# A minibinder on a helical surface of the NADH dehydrogenase 24 kDa subunit

The surface covered here is formed by short helices and adjoining loops, mixing aliphatic and aromatic side chains with glycines and glutamates. It belongs to the 24 kDa subunit of NADH dehydrogenase (ubiquinone) from Desulfarculus. All structures and binding outcomes below are computed, not measured.

Target sequence: MSLAEKSAYTEMPADVTPEMLTKIDQICADYRGKPGALIPVLQACQGVVGYLPEAVQQRIADGLGMAGHEVFGVATFYSFFTMKPRGRNVVRVCLGTACYVRGGKETMDRLTQHLTLNADGTTEDRRFTVEGVRCLGACGVAPVVVINEDTHRKIMADSVINLVERYQ

Starting binder, 63 residues: GPQEEYIKIEEFFREYSKKIFEKFKGDPEFKKQFYKFKKFLEENGAETVDEMRKLAKKFIALQ

The predicted pose of the binder on its target:
Amino acid sequence: MSLAEKSAYTEMPADVTPEMLTKIDQICADYRGKPGALIPVLQACQGVVGYLPEAVQQRIADGLGMAGHEVFGVATFYSFFTMKPRGRNVVRVCLGTACYVRGGKETMDRLTQHLTLNADGTTEDRRFTVEGVRCLGACGVAPVVVINEDTHRKIMADSVINLVERYQ
Amino acid sequence: GPQEEYIKIEEFFREYSKKIFEKFKGDPEFKKQFYKFKKFLEENGAETVDEMRKLAKKFIALQ
């Protein structure tokens, strides 16, 4: 690979392994030529890598015969796609009106004071990504904190740190 | 169904991301212009592809 190709902003992040690239290429091959393939392909590839860095987006574009800017447009438009690394554990705090009044804000504040989060809500070591959500469907047991797929009920500010420390 | 919706969205982004790219080609901050476009759509309440196409024409004309 020439230096110009490496410097074309398509440098592949180190956490995208050759095995992941093989899966990405296979996903693209499976959808190649199908109308409306881009969103399903982006979803599947994000499932493989965890996020959609620009280098992966370009690989998807090449695999589907699309321009990189077309892929970028879709990937940036939908909020469930992310182009930035996420934490290994996703902490979601309910901040809907009922949960907010019952202590969800204080729980969120305690988390953000304890964890040093970047602008994307992710710790430097990528252990956690923290985000507020409006409704988790469990407001009767507020405050609710969901970590990955685990729902935790009545998690007050004074207990949330002990809770998150159980996650690697 | 969902496949028809994906096709419409893909066609929209193929058409208008290309127009934005061509309008701002050579601009080292092309991605900032695309984020401005996304914000413009959101602030103007675009919920359908037809609304997005209408607003996209306005955005391109304003640049």
């Amino acid at each position: 690979m020439s230096l110009a190709e490496k410097s074309a902003y398509t440098e592949m992040p180190a956490d995208v392994t050759p095995e992941m690239l093989t899966k990405i290429d296979q996903i693209c091959a499976d959808y190649r030529g199908k109308p409306g393939a881009l969103i399903p392909v982006l979803q599947a590839c994000q499932g493989v890598v965890g996020y959609l860095p620009e280098a992966v987006q370009q690989r998807i574009a090449d695999g589907l015969g699309m321009a990189g800017h077309e892929v970028f447009g879709v990937a940036t438009f939908y909020s469930f796609f992310t182009m930035k690394p996420r934490g290994r554990n996703v902490v979601r705090v309910c901040l809907g009106t009922a949960c907010y009044v019952r202590g969800g804000k204080e729980t969120m504040d305690r988390l953000t004071q304890h964890l040093t989060l970047n602008a994307d809500g992710t710790t430097e070591d990528r252990r956690f990504t923290v985000e507020g959500v409006r409704c988790l469907g469990a407001c009767g047991v507020a405050p609710v904190v969901v970590i990955n797929e685990d729902t935790h009920r009545k998690i007050m500010a004074d207990s949330v740190i002990n809770l998150v420390e159980r996650y690697q | 169904g969902p496949q028809e919706e994906y096709i419409k969205i893909e066609e929209f982004f193929r058409e208008y991301s290309k127009k934005i790219f061509e309008k701002f080609k050579g601009d080292p901050e092309f991605k900032k212009q695309f984020y401005k476009f996304k914000k413009f759509l959101e602030e103007n309440g675009a919920e359908t592809v037809d609304e997005m196409r209408k607003l996209a024409k306005k955005f391109i004309a304003l640049q």

Substitutions are always in the binder. Each design is compared with the parent, the best sequence so far, which begins as the starting binder and has no reliable pose.

## Design 1: p.Lys18His and p.Lys31Tyr

Computed binding is essentially unchanged with p.Lys18His in helix 1 and p.Lys31Tyr in helix 2. Rings replace two flexible cations, but the placement stays uncertain and the parent is kept.

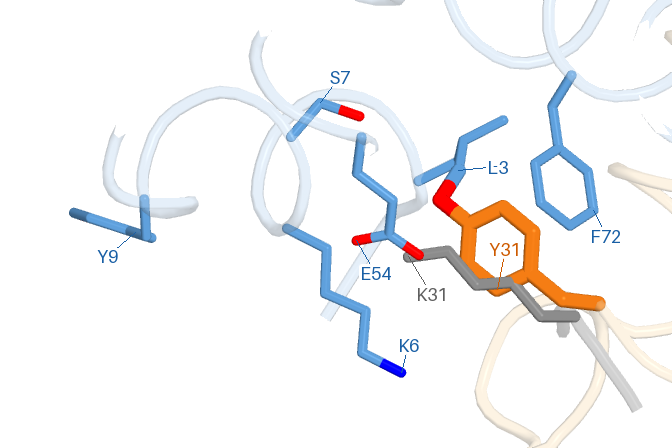
p.Lys31Tyr near target Tyr9, Glu54 and Phe72, with the old side chain gray, the new one orange and target residues blue. These views use one predicted model apiece and draw its polar contacts as dashes; a bond that most other predictions lack is treated as absent in the text.

## Design 2: p.Tyr6Ser and p.Arg14Asn

With p.Tyr6Ser and p.Arg14Asn, computed binding goes down. Both shorten helix 1 side chains and one removes a charge, though without a settled pose no contact explains the decline. Neither is retained.

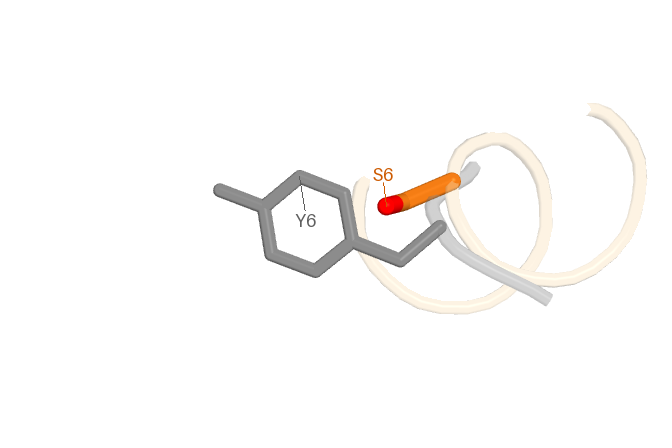
p.Tyr6Ser, with the old binder laid onto the new pose and no target residue close enough to draw.

## Design 3: p.Phe13Tyr and p.Lys31Leu

Pairing p.Phe13Tyr with p.Lys31Leu sends computed binding down. Helix 1 gains a hydroxyl and helix 2 loses a charge, but the binder's position remains too uncertain to suggest a cause. The parent stays.

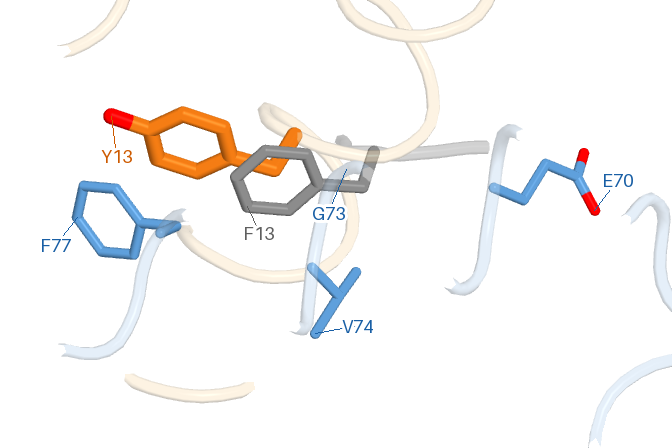
p.Phe13Tyr beside target Glu70, Gly73, Val74 and Phe77.

## Design 4: p.Arg14Tyr and p.Phe21Leu

The helix 1 substitutions p.Arg14Tyr and p.Phe21Leu leave computed binding about level. Adding a ring at one position and removing one at another yields no dependable pose, and both are dropped.

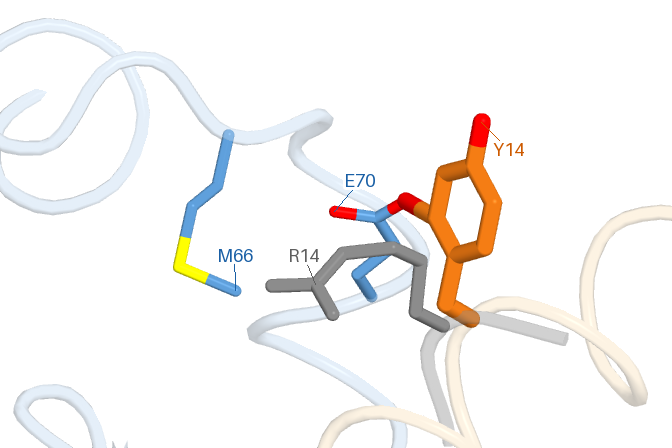
p.Arg14Tyr near target Met66 and Glu70.

## Design 5: p.Tyr6Phe, p.Phe21Tyr and p.Lys38Arg

For p.Tyr6Phe, p.Phe21Tyr and p.Lys38Arg, computed binding holds roughly steady. A defined pose does emerge, with Phe6 against target Ile39 and Pro40, and Tyr21 against target His69. From helix 2, Arg38 hydrogen-bonds to the backbone of target Thr76 and Phe77 and touches Phe77 and Ser79. These contacts bring no predicted gain, so the parent stands.

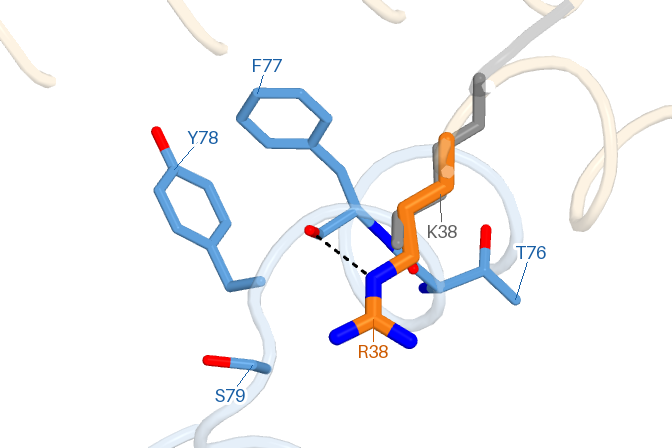
p.Lys38Arg beside target Thr76, Phe77, Tyr78 and Ser79.

## Design 6: p.Lys18Arg and p.Asp27Met

Computed binding goes up sharply with p.Lys18Arg and p.Asp27Met. The previously unplaced binder settles, with Met27 of helix 2 resting on target His69 and Arg18 only grazing His69 and Glu70. A flexible, nonpolar methionine plausibly covers the histidine ring better than a short carboxylate, although neither substitution is tested alone. This becomes the parent.

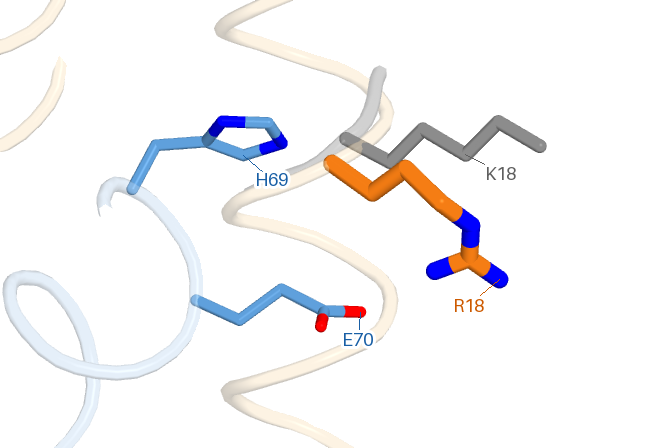
p.Lys18Arg near target His69 and Glu70.

## Design 7: p.Glu10Lys and p.Arg14His

Introducing p.Glu10Lys and p.Arg14His drives computed binding far down, and the pose is no longer reliable. In the parent, Glu10 hydrogen-bonds to the backbone of target Ala37, Leu38 and Ile39, while Arg14 lies along target Leu38 and Met66 and forms a salt bridge with Glu70. Lysine cannot accept bonds from backbone amides, and histidine is shorter than arginine and mostly neutral. Either could explain the fall, and both are discarded.

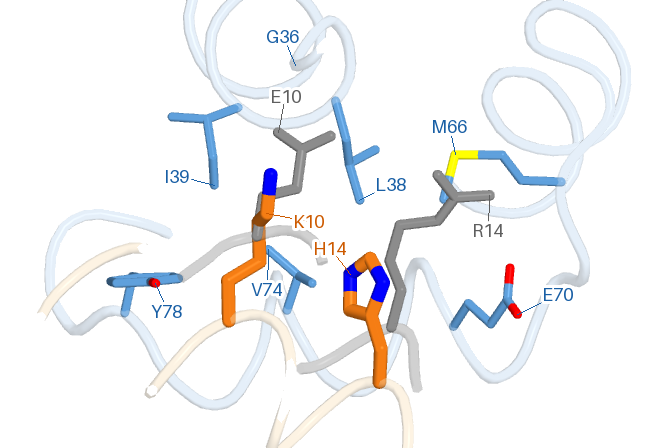
p.Glu10Lys and p.Arg14His among target Gly36, Leu38, Ile39, Met66 and Glu70.

## Design 8: p.Phe13Tyr and p.Lys38Met

Under p.Phe13Tyr and p.Lys38Met, computed binding goes down. Tyr13 keeps the phenylalanine's contacts with target Val74 and Phe77. Met38 touches target Thr76 and Phe77 without the lysine's hydrogen bond to the Thr76 backbone, and binder Ile9 gains contact with Phe77. The added hydroxyl may suit this nonpolar patch poorly, but the contacts do not settle the cause. The parent is unchanged.

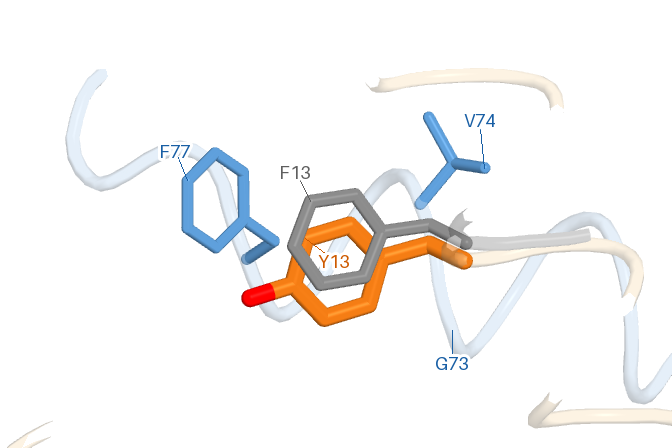
p.Phe13Tyr with target Gly73, Val74 and Phe77.

## Design 9: p.Met27Arg and p.Lys31Ile

The helix 2 pair p.Met27Arg and p.Lys31Ile takes computed binding steeply down, leaving the placement uncertain. Parent Met27 covers target His69, and Lys31 lies on target Phe72 while forming a salt bridge with Glu54. Arginine puts charge at a packing position and isoleucine cannot pair with glutamate, so both may contribute. Neither carries forward.

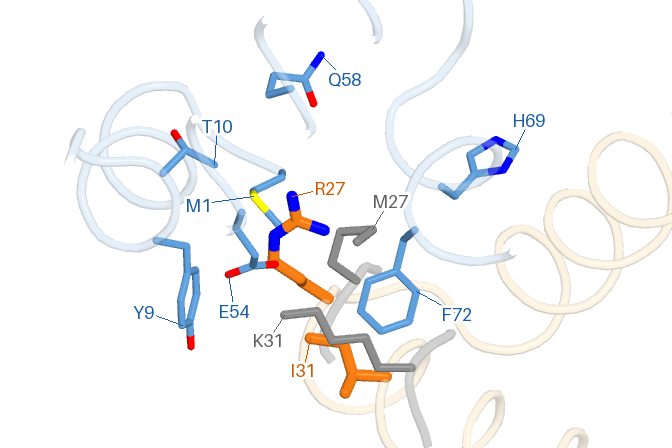
p.Met27Arg and p.Lys31Ile near target Glu54, His69 and Phe72.

## Design 10: p.Arg14Tyr, p.Ser17Gly and p.Tyr35Met

Computed binding goes down heavily with p.Arg14Tyr, p.Ser17Gly and p.Tyr35Met, and no clear pose survives. Tyrosine cannot reproduce the salt bridge from Arg14 to target Glu70. Ser17 only brushes target His69, Glu70 and Gly73, but glycine could loosen helix 1. Methionine replaces a helix 2 ring that rests on target Phe72 and Thr76. These effects cannot be separated, and the parent remains.

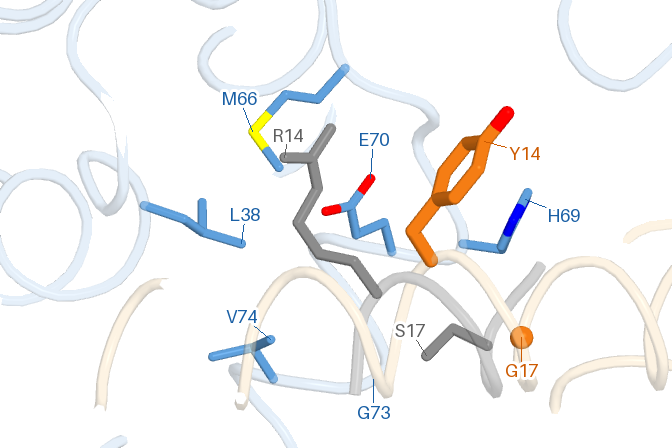
p.Arg14Tyr and p.Ser17Gly near target Leu38, Met66, His69 and Glu70.

## Design 11: p.Ile7Thr, p.Ile9Val and p.Phe21Leu

Together, p.Ile7Thr, p.Ile9Val and p.Phe21Leu bring computed binding far down. In the parent, Ile7 meets target Pro35, Ile9 skims target Tyr78 and Phe21 leans on target His69. Each replacement is smaller, so reduced nonpolar coverage along helix 1 may be why the pose becomes unreliable. All are set aside.

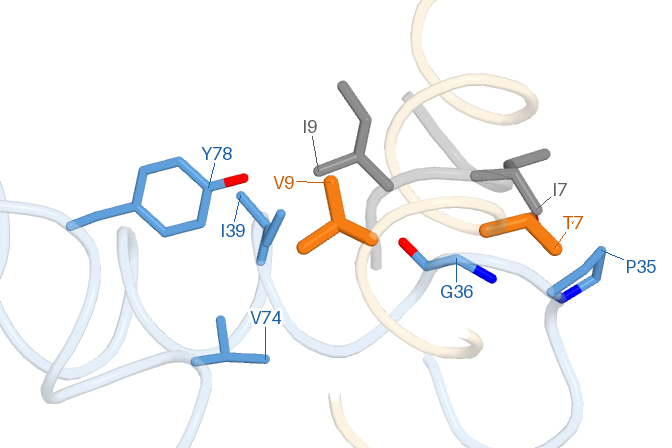
p.Ile9Val and p.Ile7Thr near target Pro35, Ile39 and Tyr78.

## Design 12: p.Glu10Lys, p.Phe13Tyr and p.Lys31Val

With p.Glu10Lys, p.Phe13Tyr and p.Lys31Val, computed binding goes down sharply and the binder lacks a settled position. The substitutions remove the carboxylate that holds the backbone of target Ala37 to Ile39, add a hydroxyl by target Val74 and Phe77, and delete the charge paired with target Glu54. Each is a plausible contributor. The parent is kept.

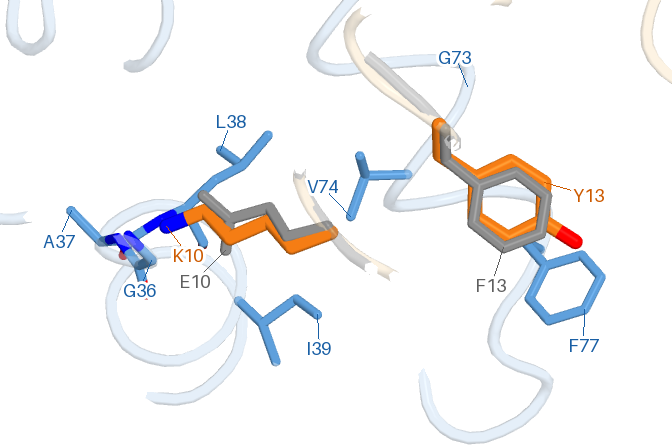
p.Glu10Lys and p.Phe13Tyr, laid onto the earlier design's pose, with target Ala37, Leu38, Ile39, Val74 and Phe77.

## Design 13: p.Tyr6Met and p.Lys38Leu

Combining p.Tyr6Met and p.Lys38Leu makes computed binding go up. Tyr6 touches target Gly36, Ile39 and Pro40 and hydrogen-bonds to the Gly36 backbone, whereas Met6 keeps only Ile39. Leu38 gives up the lysine's bond to the target Thr76 backbone and sits against Thr76 and Phe77. Binder Ile9 gains target Phe77, and binder Phe34 leaves Thr76.

Both hydrogen bonds appear dispensable. Nonpolar packing may compensate, though Met38 makes similar contacts in design 8, which goes down with a different accompanying substitution. This design is the new parent.

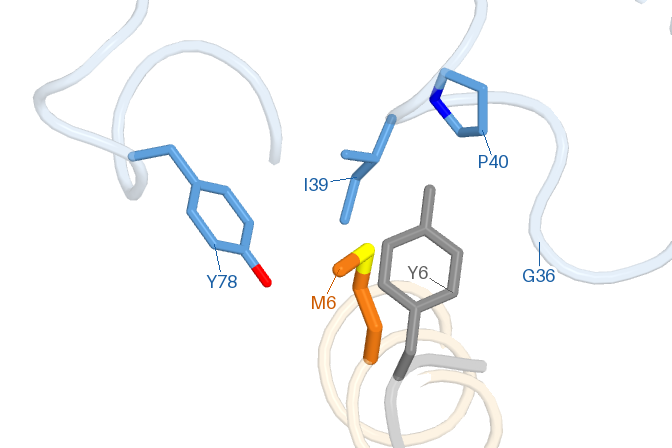
p.Tyr6Met beside target Gly36, Ile39, Pro40 and Tyr78.

## Design 14: p.Phe13Leu, p.Phe21Tyr and p.Tyr35Arg

Computed binding goes up with p.Phe13Leu, p.Phe21Tyr and p.Tyr35Arg. Leu13 still meets target Val74 and Phe77, and Tyr21 still meets His69. Arg35 keeps the tyrosine's contact with target Thr76 but not Phe72. Binder Met52, in helix 3, now reaches target Phe77, while Ile9 loses target Tyr78 and Met27 loses target Phe72. The smaller leucine may let the helices fit around Phe77 more closely, but no substitution is isolated. All three pass into the parent.

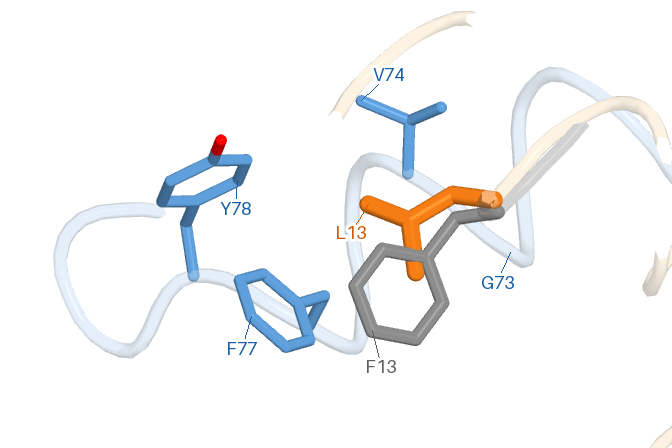
p.Phe13Leu among target Gly73, Val74, Phe77 and Tyr78.

## Design 15: p.Tyr21Lys and p.Met27Lys

After p.Tyr21Lys and p.Met27Lys, computed binding goes down. Both original residues cover target His69; Lys21 still touches it, but Lys27 makes no lasting target contact. Binder Phe34 gains target Phe72, while Glu10 loses its hydrogen bond to target Ile39 and Arg14 leaves target Leu38. The histidine seems to prefer uncharged neighbors at these positions. The parent stays.

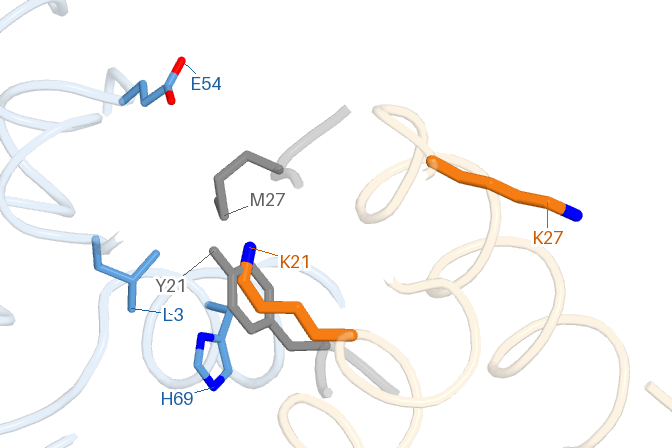
p.Tyr21Lys and p.Met27Lys near target Leu3, Glu54 and His69.

## Design 16: p.Tyr21Val and p.Lys31Glu

The pair p.Tyr21Val and p.Lys31Glu sends computed binding a long way down. Val21 keeps contact with target His69 and Glu31 with target Phe72, but the salt bridge to target Glu54 gives way to neighboring negative charges. Binder Ser17 gains a hydrogen bond to the His69 backbone, while Arg14 leaves target Leu38 and Arg18 leaves target Glu70. Repulsion is a likely cause, with the lost ring possibly adding to it. Neither substitution is kept.

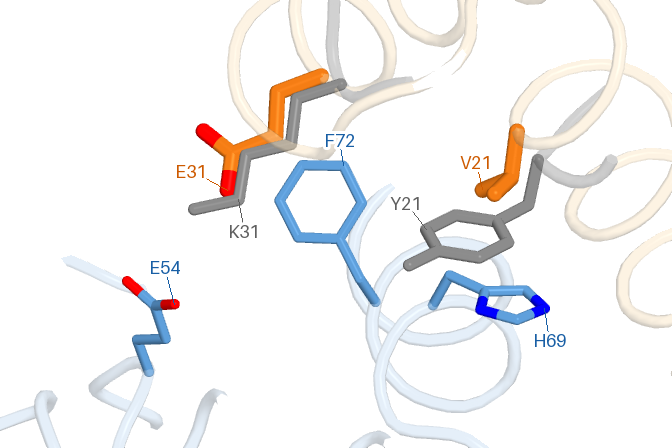
p.Lys31Glu and p.Tyr21Val with target Glu54, His69 and Phe72.

## What the predictions favor

Design 14 is the best overall, with a confidently modelled interface and computed binding far above the start. It carries p.Tyr6Met, p.Phe13Leu, p.Lys18Arg, p.Phe21Tyr, p.Asp27Met, p.Tyr35Arg and p.Lys38Leu.

Final binder: GPQEEMIKIEEFLREYSRKIYEKFKGMPEFKKQFRKFLKFLEENGAETVDEMRKLAKKFIALQ

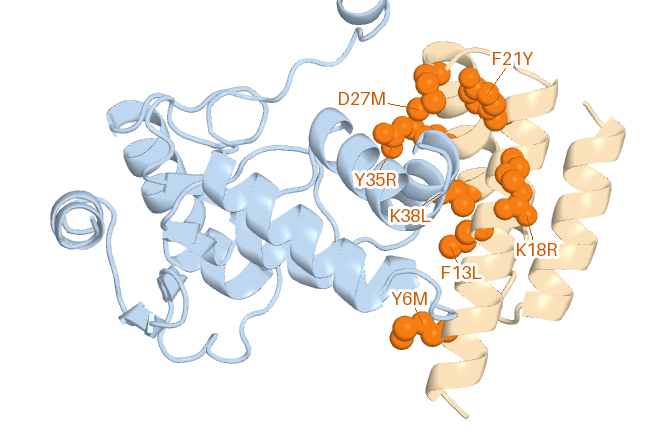
The whole final complex, with the target pale blue, the binder pale orange and side chains that differ from the start as orange spheres.

The predictions favor a nonpolar center, with binder Ile9, Leu13, Leu38 and Met52 around target Phe77, and Leu13 also on Val74. Target His69 is best covered by an aromatic residue at binder position 21 and methionine at 27, alongside Phe30. At the loop end, binder Met6 and Ile7 supply nonpolar contact with target Ile39 and Pro35.

Charged residues are favored where they have specific partners: binder Glu10 at the backbone of target Leu38 and Ile39, Arg14 and Arg18 at target Glu70, and Lys31 at target Glu54.

Since substitutions always come in groups, the cautions are inferences. The predictions argue against reversing the charge at binder position 10 or 31, removing it at 14 or 31, placing charge at 21 or 27, using tyrosine at 13, and shrinking positions 7, 9 and 21 together.